Side-chain replacements in a minibinder against a cyanobacterial response regulator

The target comes from a response regulator of Cyanophyceae, a protein with a CheY-like receiver domain and a winged-helix DNA-binding domain.

Target sequence: MSCILIAEDERRITAFIDKGLRKYGFSTAIATDGEQAVLMAQSDKFDLLLLDLGLLVKDGWTVLAELRQQGKQLPIIIVTARDDVAEKKVGLQYEANDYLTKPFRFQDLLARVHNHLGSGLMK

Starting minibinder, 86 residues: PETALEMAERLRERLRRQAERRLRDPEAREEAQFDLEMFILEFERQIRRGRLDEERAEAFIEAYRSYGDVFPGVADRLREIYRRLQ

Predicted starting complex, target first:
Amino acid sequence: MSCILIAEDERRITAFIDKGLRKYGFSTAIATDGEQAVLMAQSDKFDLLLLDLGLLVKDGWTVLAELRQQGKQLPIIIVTARDDVAEKKVGLQYEANDYLTKPFRFQDLLARVHNHLGSGLMK
Amino acid sequence: PETALEMAERLRERLRRQAERRLRDPEAREEAQFDLEMFILEFERQIRRGRLDEERAEAFIEAYRSYGDVFPGVADRLREIYRRLQ
Repeated sequence: MSCILIAEDERRITAFIDKGLRKYGFSTAIATDGEQAVLMAQSDKFDLLLLDLGLLVKDGWTVLAELRQQGKQLPIIIVTARDDVAEKKVGLQYEANDYLTKPFRFQDLLARVHNHLGSGLMK
Repeated sequence: PETALEMAERLRERLRRQAERRLRDPEAREEAQFDLEMFILEFERQIRRGRLDEERAEAFIEAYRSYGDVFPGVADRLREIYRRLQ
């Protein structure tokens, strides 16, 4: 069973994503801010991270950078508003495995999750 | 006078018939409703956090329309939400 870490601070949105992913057989855990996201992702209990860029405390670009600097290779899908994707961070945009802009259909999220878990390695 | 429960039942039936006209598969209809609810929650969040002016709110609504508009009146509802949260 694959375990997905959801880094998102809006409780109602995490509830929807969690419900959808559990329906398709995934287990999930929720990180509600960027500091928690880094701490939880360090545990190596998760097969994929869904990372919102607008996290409180520590923004998602910083979370991505810290995890990759620590050598974490877990698949990371950035889930973010369109304007945030257009404002690129030099070099950091290539450290994520995929991007999904809001609004999105849940099946588009699910397809990306399956794609990155099914490959095993993202090199 | 119509009770709140009777109103809710009529609205659910109207939405169901609208979805049936555009999507024959029951699972596809449920997915469309699920996606719309997520979209509304995200729209409200971005307004509450001051991330949308009028131009950006219209761009957000246009992004939703790119999915194919299963539920008539969504754009007008989103504009009303924007006004209420100003």

The site on the target comprises a helix bearing R12, I13 and F16, the stretch from K102 to F106, and charged patches around D9 and D83. The binder faces it with its second and third helices. All structures and binding effects described here are computed predictions, and none has been measured. Each mutant is made from the best design so far, the incumbent, and compared with it.

The first mutant combines F to S at position 34 with Y to R at position 64. F34, in helix 2, rests against target F16, G20 and F106, while Y64, in helix 3, grazes target P103. Carrying both, the design is predicted to be a far weaker binder than the incumbent. No reliable bound arrangement emerges. Lost nonpolar surface is a plausible cause, though neither replacement is tested alone.

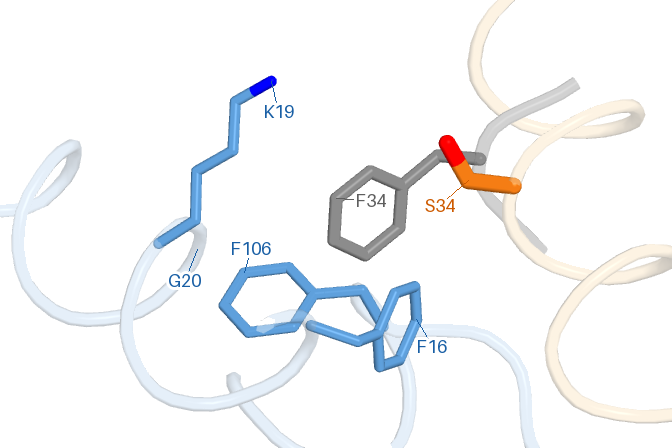
F to S at position 34 near target F16, G20 and F106, with the old side chain gray, the new one orange and target residues blue. In every panel, a dashed line is a polar contact in that particular model; the discussion ignores those that don't recur across predictions.

The next replacement is L to A at position 85, in helix 4, where leucine has no lasting contact with the target. With it, the binder ranks above the incumbent in predicted binding, and A85 is carried forward. Alanine also stays clear of the target, but binder M38 gains target I13 and I17, and binder E9 pairs with target R12. The effect is presumably indirect.

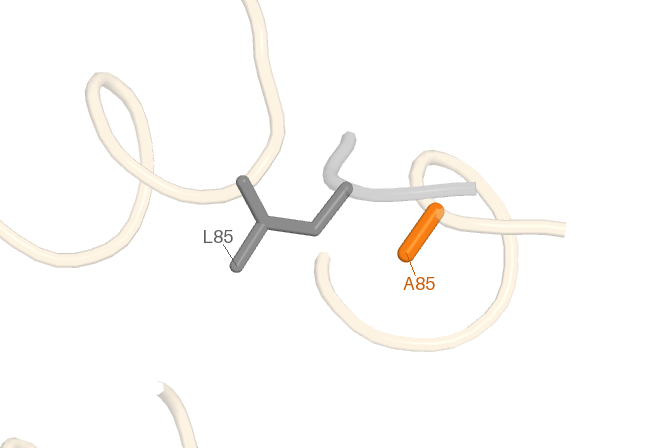
L to A at position 85, with no target residue near enough to draw.

In helix 2, D to E at position 35 is joined by R to Q at position 49. D35 lies against target R105 and hydrogen-bonds to the F106 backbone; R49 forms a salt bridge with target D9 and bonds to the G54 backbone. Predicted affinity falls steeply. E35 makes a salt bridge with R105 but misses the backbone bond, and Q49 finds no partner. One new ion pair apparently cannot repay these losses.

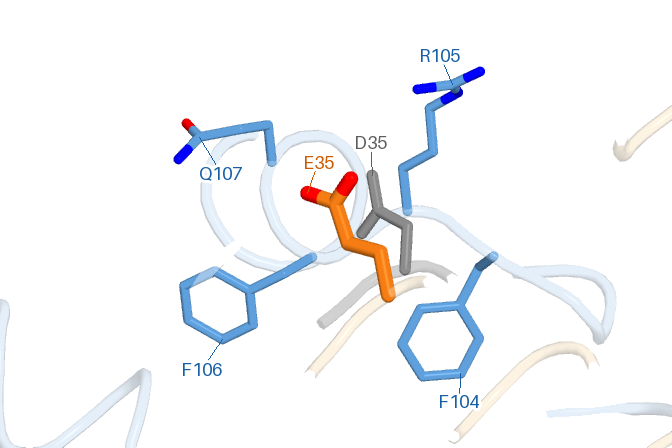
D to E at position 35, with target R105 and F106.

R to E at position 56 reverses the charge of a helix 3 residue that has no persistent partner in the incumbent. The computed change in binding is a decrease. E56 is likewise unpaired, and binder E9 loses target R12. Added negative charge near the target's acidic patches may be unwelcome, but no direct contact explains the result.

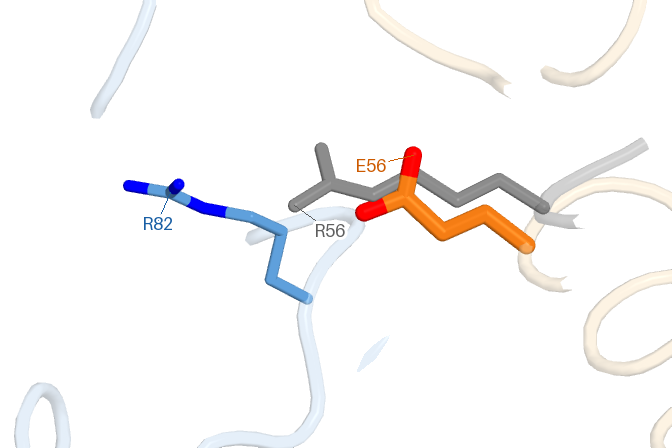
R to E at position 56, with target R82.

Another helix 2 mutant has E to R at position 30 and F to Q at position 39. E30 pairs with target K23, and F39 covers target P103. This design is expected to be a much weaker binder than the incumbent, and it cannot be placed on the target with confidence. Repulsion from the lysine and loss of a ring against the proline could each contribute.

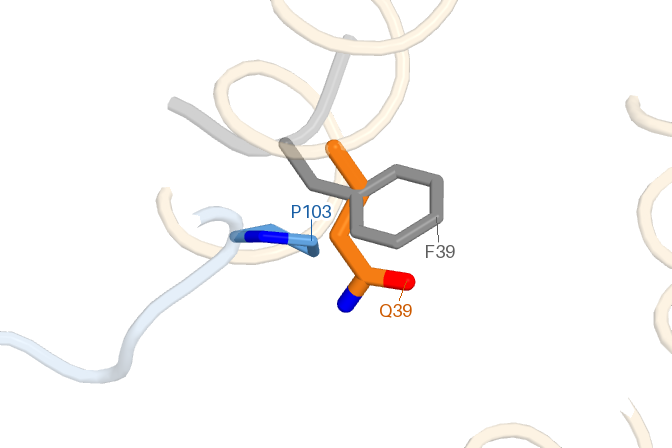
F to Q at position 39, with target P103.

Further along that helix, L to Q at position 41 accompanies Q to Y at position 46. L41 touches target R12, I13 and F16, whereas Q46 only brushes target A81. In modelled binding, the mutant ranks below the incumbent. Q41 meets target E10 and I13 but leaves F16, and Y46 scarcely reaches target D83. The binder seems to surrender hydrophobic contact for little return.

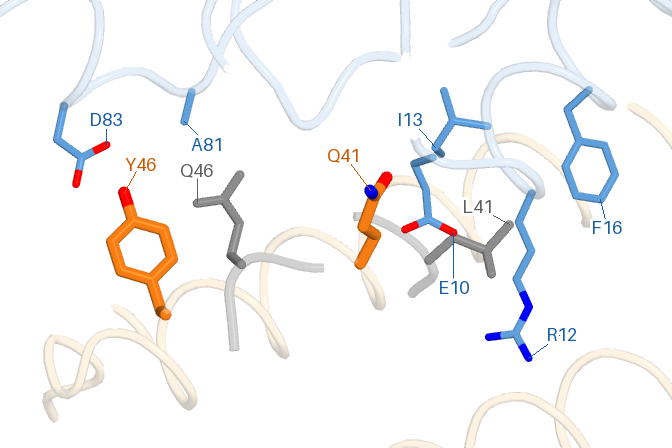
L to Q at position 41 and Q to Y at position 46, with target I13, F16, A81 and D83.

D to N at position 53 neutralizes a binder loop residue that does not engage the target. Predicted affinity stays about level, and D53 is retained. Asparagine remains outside the interface too, which probably explains the indifference.

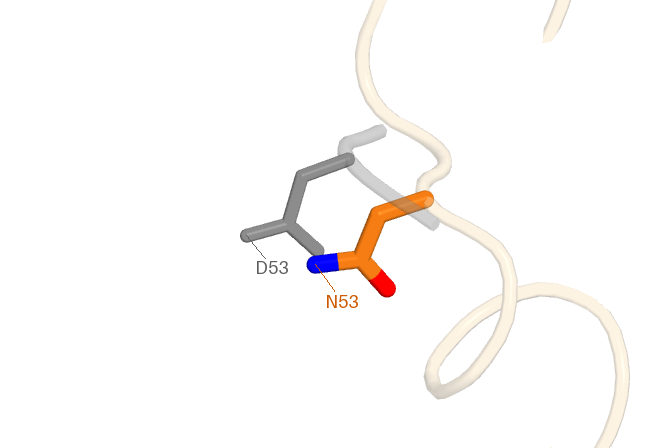
D to N at position 53, with no target residue in drawing range.

E to D at position 30 shortens the binder's partner for target K23. No appreciable change in binding is computed, and the incumbent stands. D30 loses the salt bridge while binder E27 takes it up, suggesting that neighboring acids can substitute for each other here.

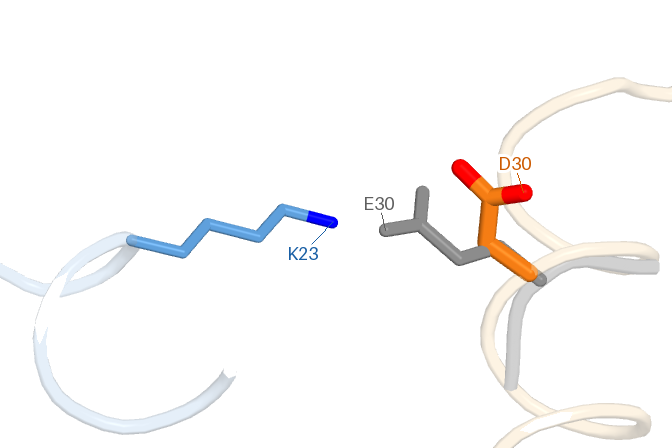
E to D at position 30, with target K23.

F to W at position 34 comes with M to Q at position 38. F34 contacts target F16, I17 and F106, and M38, one helical turn on, contacts target I13, F16 and I17. Carrying the pair, the design is predicted to be a weaker binder than the incumbent. W34 keeps F16 and F106 and extends to target K19 and G20, but Q38 touches only target F104. An amide may be poor cover for this nonpolar patch, although the larger ring could share responsibility.

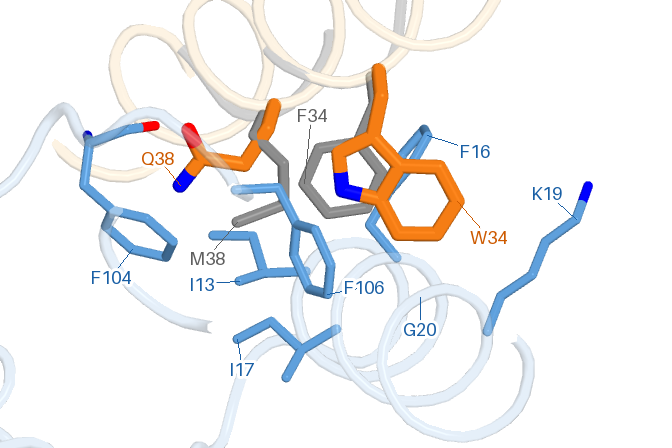
F to W at position 34 and M to Q at position 38, with target I13, F16, F104 and F106.

F to M at position 34 removes the same phenyl ring, this time alongside E to W at position 42, where helix 2 forms a salt bridge with target K102. The binder ranks far below the incumbent in computed affinity. M34 retains target F16 and F106, and W42 spreads over target I13 and K102 to F104. Covering a lysine while removing its countercharge may cost more than the added packing supplies.

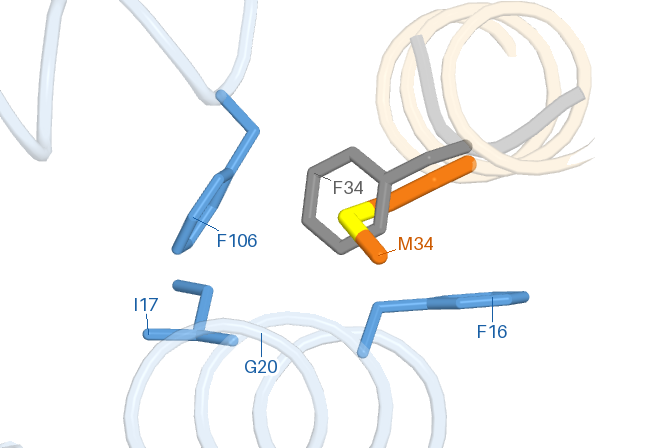
F to M at position 34, with target F16, I17 and F106.

D to E at position 35 returns, now with E to A at position 37. D35 engages target R105 and the F106 backbone, and E37 leans on target F16. Expected affinity drops sharply. Both new side chains keep their packing partners, but the backbone bond is missing, and binder M38 and L41 leave F16. Both E35 mutants lack that bond, suggesting that glutamate is too long to make it.

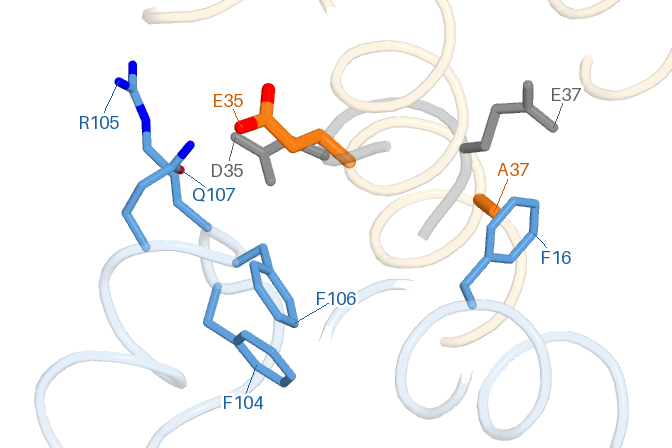
D to E at position 35 and E to A at position 37, with target F16, R105 and F106.

F to V at position 34 is paired with M to Y at position 38. Between them, the old residues cover target I13, F16, I17 and F106. The computed change in binding is a large increase, and this mutant becomes the incumbent. V34 touches only F16, while Y38 spans target I13, F16, P103 and F104, and binder F39 gains target R105. The tyrosine plausibly links the two sides of the site, with the smaller valine leaving it room, but their contributions cannot be separated.

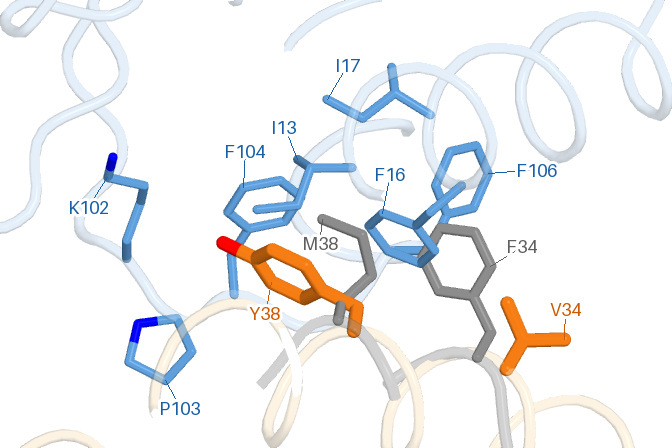
M to Y at position 38 and F to V at position 34, with target I13, F16, P103 and F104.

R to G at position 12, in helix 1, accompanies Y to F at position 67, in helix 3. The binder's R12 sits close to the target's own R12, and Y67 lies against target R105. With both, the binder ranks above the incumbent in predicted affinity, and both are kept. G12 makes no contact, and F67 stays against R105. Relief of charge repulsion is a reasonable explanation, and the hydroxyl at position 67 appears dispensable.

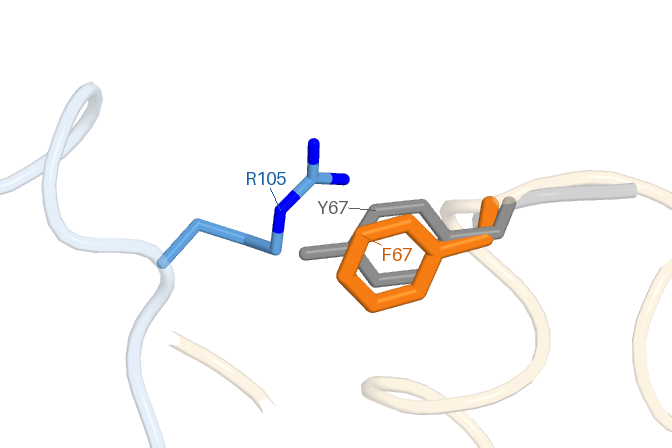
Y to F at position 67, with target R105.

The following mutant has Y to W at position 38 and F to E at position 67. Y38 reaches from target I13 and F16 to P103 and F104, and F67 meets target R105. Predicted affinity falls greatly, and no dependable complex is obtained. Tryptophan may overfill the center of the site, or glutamate may fail to replace the ring's packing.

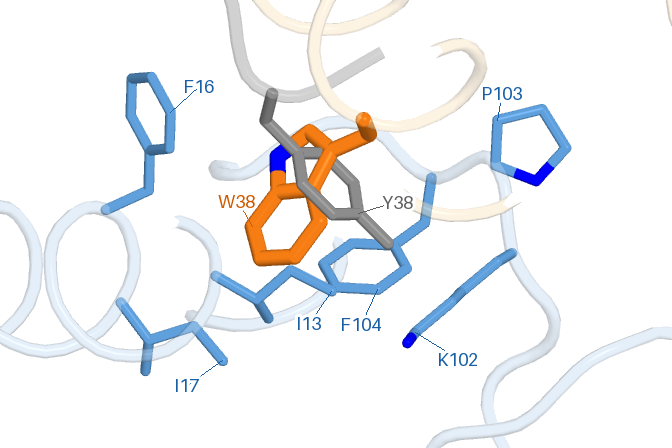
Y to W at position 38, with target I13, F16, P103 and F104.

Y to F at position 38 removes the hydroxyl from that central ring, while E to D at position 62 shortens the helix 3 partner of target R82. Modelled binding shows a large decrease. Yet F38 keeps the same neighbors and D62 keeps the salt bridge, so the contacts do not explain the result.

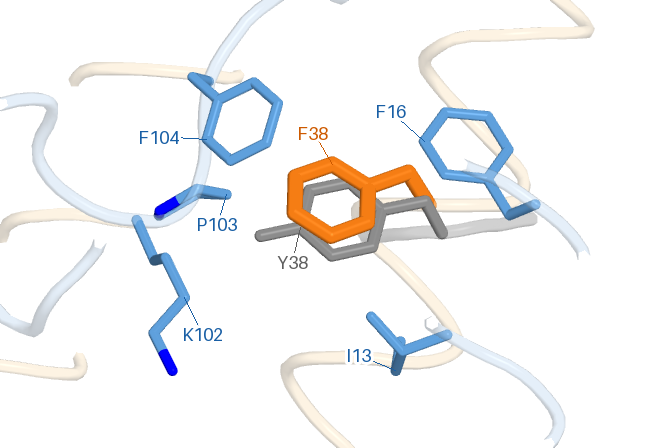
Y to F at position 38, with target I13, F16, K102, P103 and F104.

A to W at position 59 enlarges a helix 3 residue in glancing contact with target R82, K102 and P103. Carrying it, the design is predicted to be a weaker binder than the incumbent. W59 settles against target R82 and D83, but binder F39, E55 and R56 each lose packing. The bulky ring may push its neighbors away from the target.

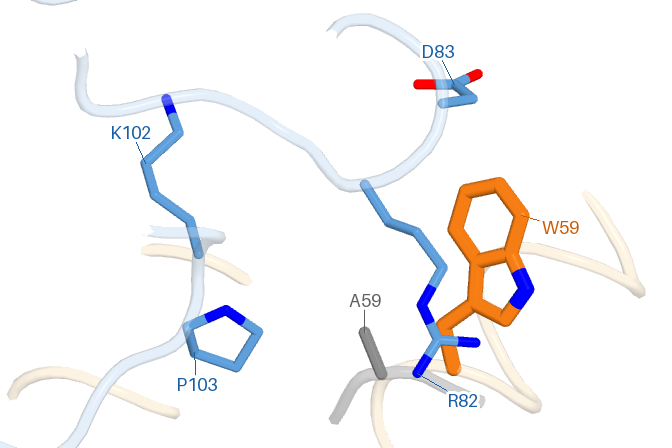
A to W at position 59, with target R82, D83, K102 and P103.

R to Q at position 45 changes a helix 2 residue that forms salt bridges with target E8 and D9, touches E10 and lies near the like-charged K102. The mutant ranks below the incumbent in expected binding. Q45 hydrogen-bonds to E10, but the salt bridges vanish, as does one between binder R48 and target E10. This acidic patch appears to prefer a full positive charge, despite the nearby lysine.

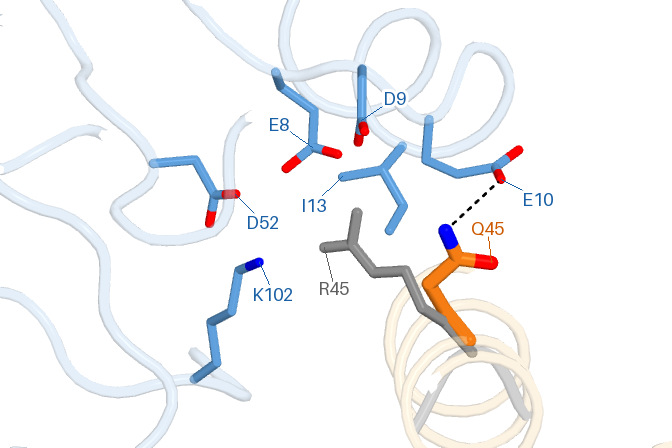
R to Q at position 45, with target E8, D9, E10 and K102.

D to K at position 35 reverses the charge that pairs with target R105 and accepts a hydrogen bond from the F106 backbone. Predicted affinity is far lower, and the binder's placement becomes uncertain. Lysine would presumably repel the arginine and cannot accept that bond.

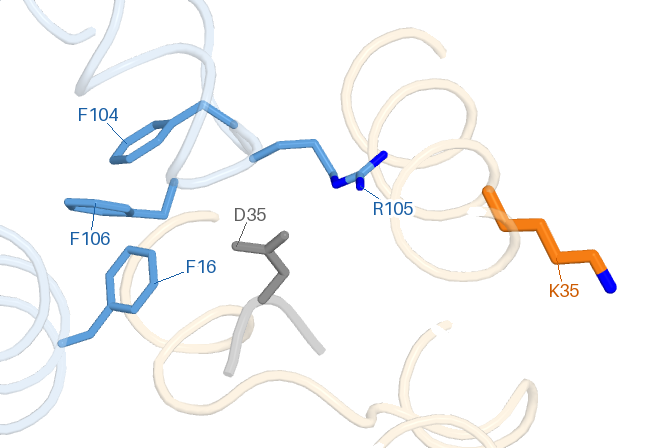
D to K at position 35, laid onto the incumbent's pose, with target F104, R105 and F106.

The best design overall carries R to G at position 12, F to V at 34, M to Y at 38, Y to F at 67 and L to A at 85. It is predicted to bind far better than the starting design, through a confidently modelled interface.

Final sequence: PETALEMAERLGERLRRQAERRLRDPEAREEAQVDLEYFILEFERQIRRGRLDEERAEAFIEAYRSFGDVFPGVADRLREIYRRAQ

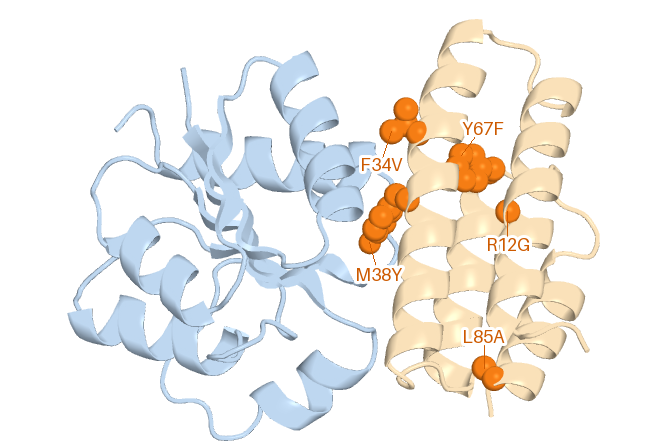
The final complex, with the target pale blue, the binder pale orange and side chains that differ from the start as orange spheres.

Against this target, the predictions favor an aromatic center flanked by complementary charges, mostly on binder helix 2. Tyrosine at 38, accompanied by valine at 34, spans target I13, F16, P103 and F104, while phenylalanines at 39, 60 and 67 cover target P103 to R105. Aspartate suits position 35, facing target R105 and the F106 backbone, and arginine suits 45, facing target E8 and D9. Paired replacements give less direct support for leucine at 41, glutamate at 42 and arginine at 49, and for removing the positive charge at 12. The predictions disfavor a longer or positive side chain at 35, a neutral amide at 45, an acid at 56 and bulk at 59, as well as mutants that put polar side chains in the hydrophobic center.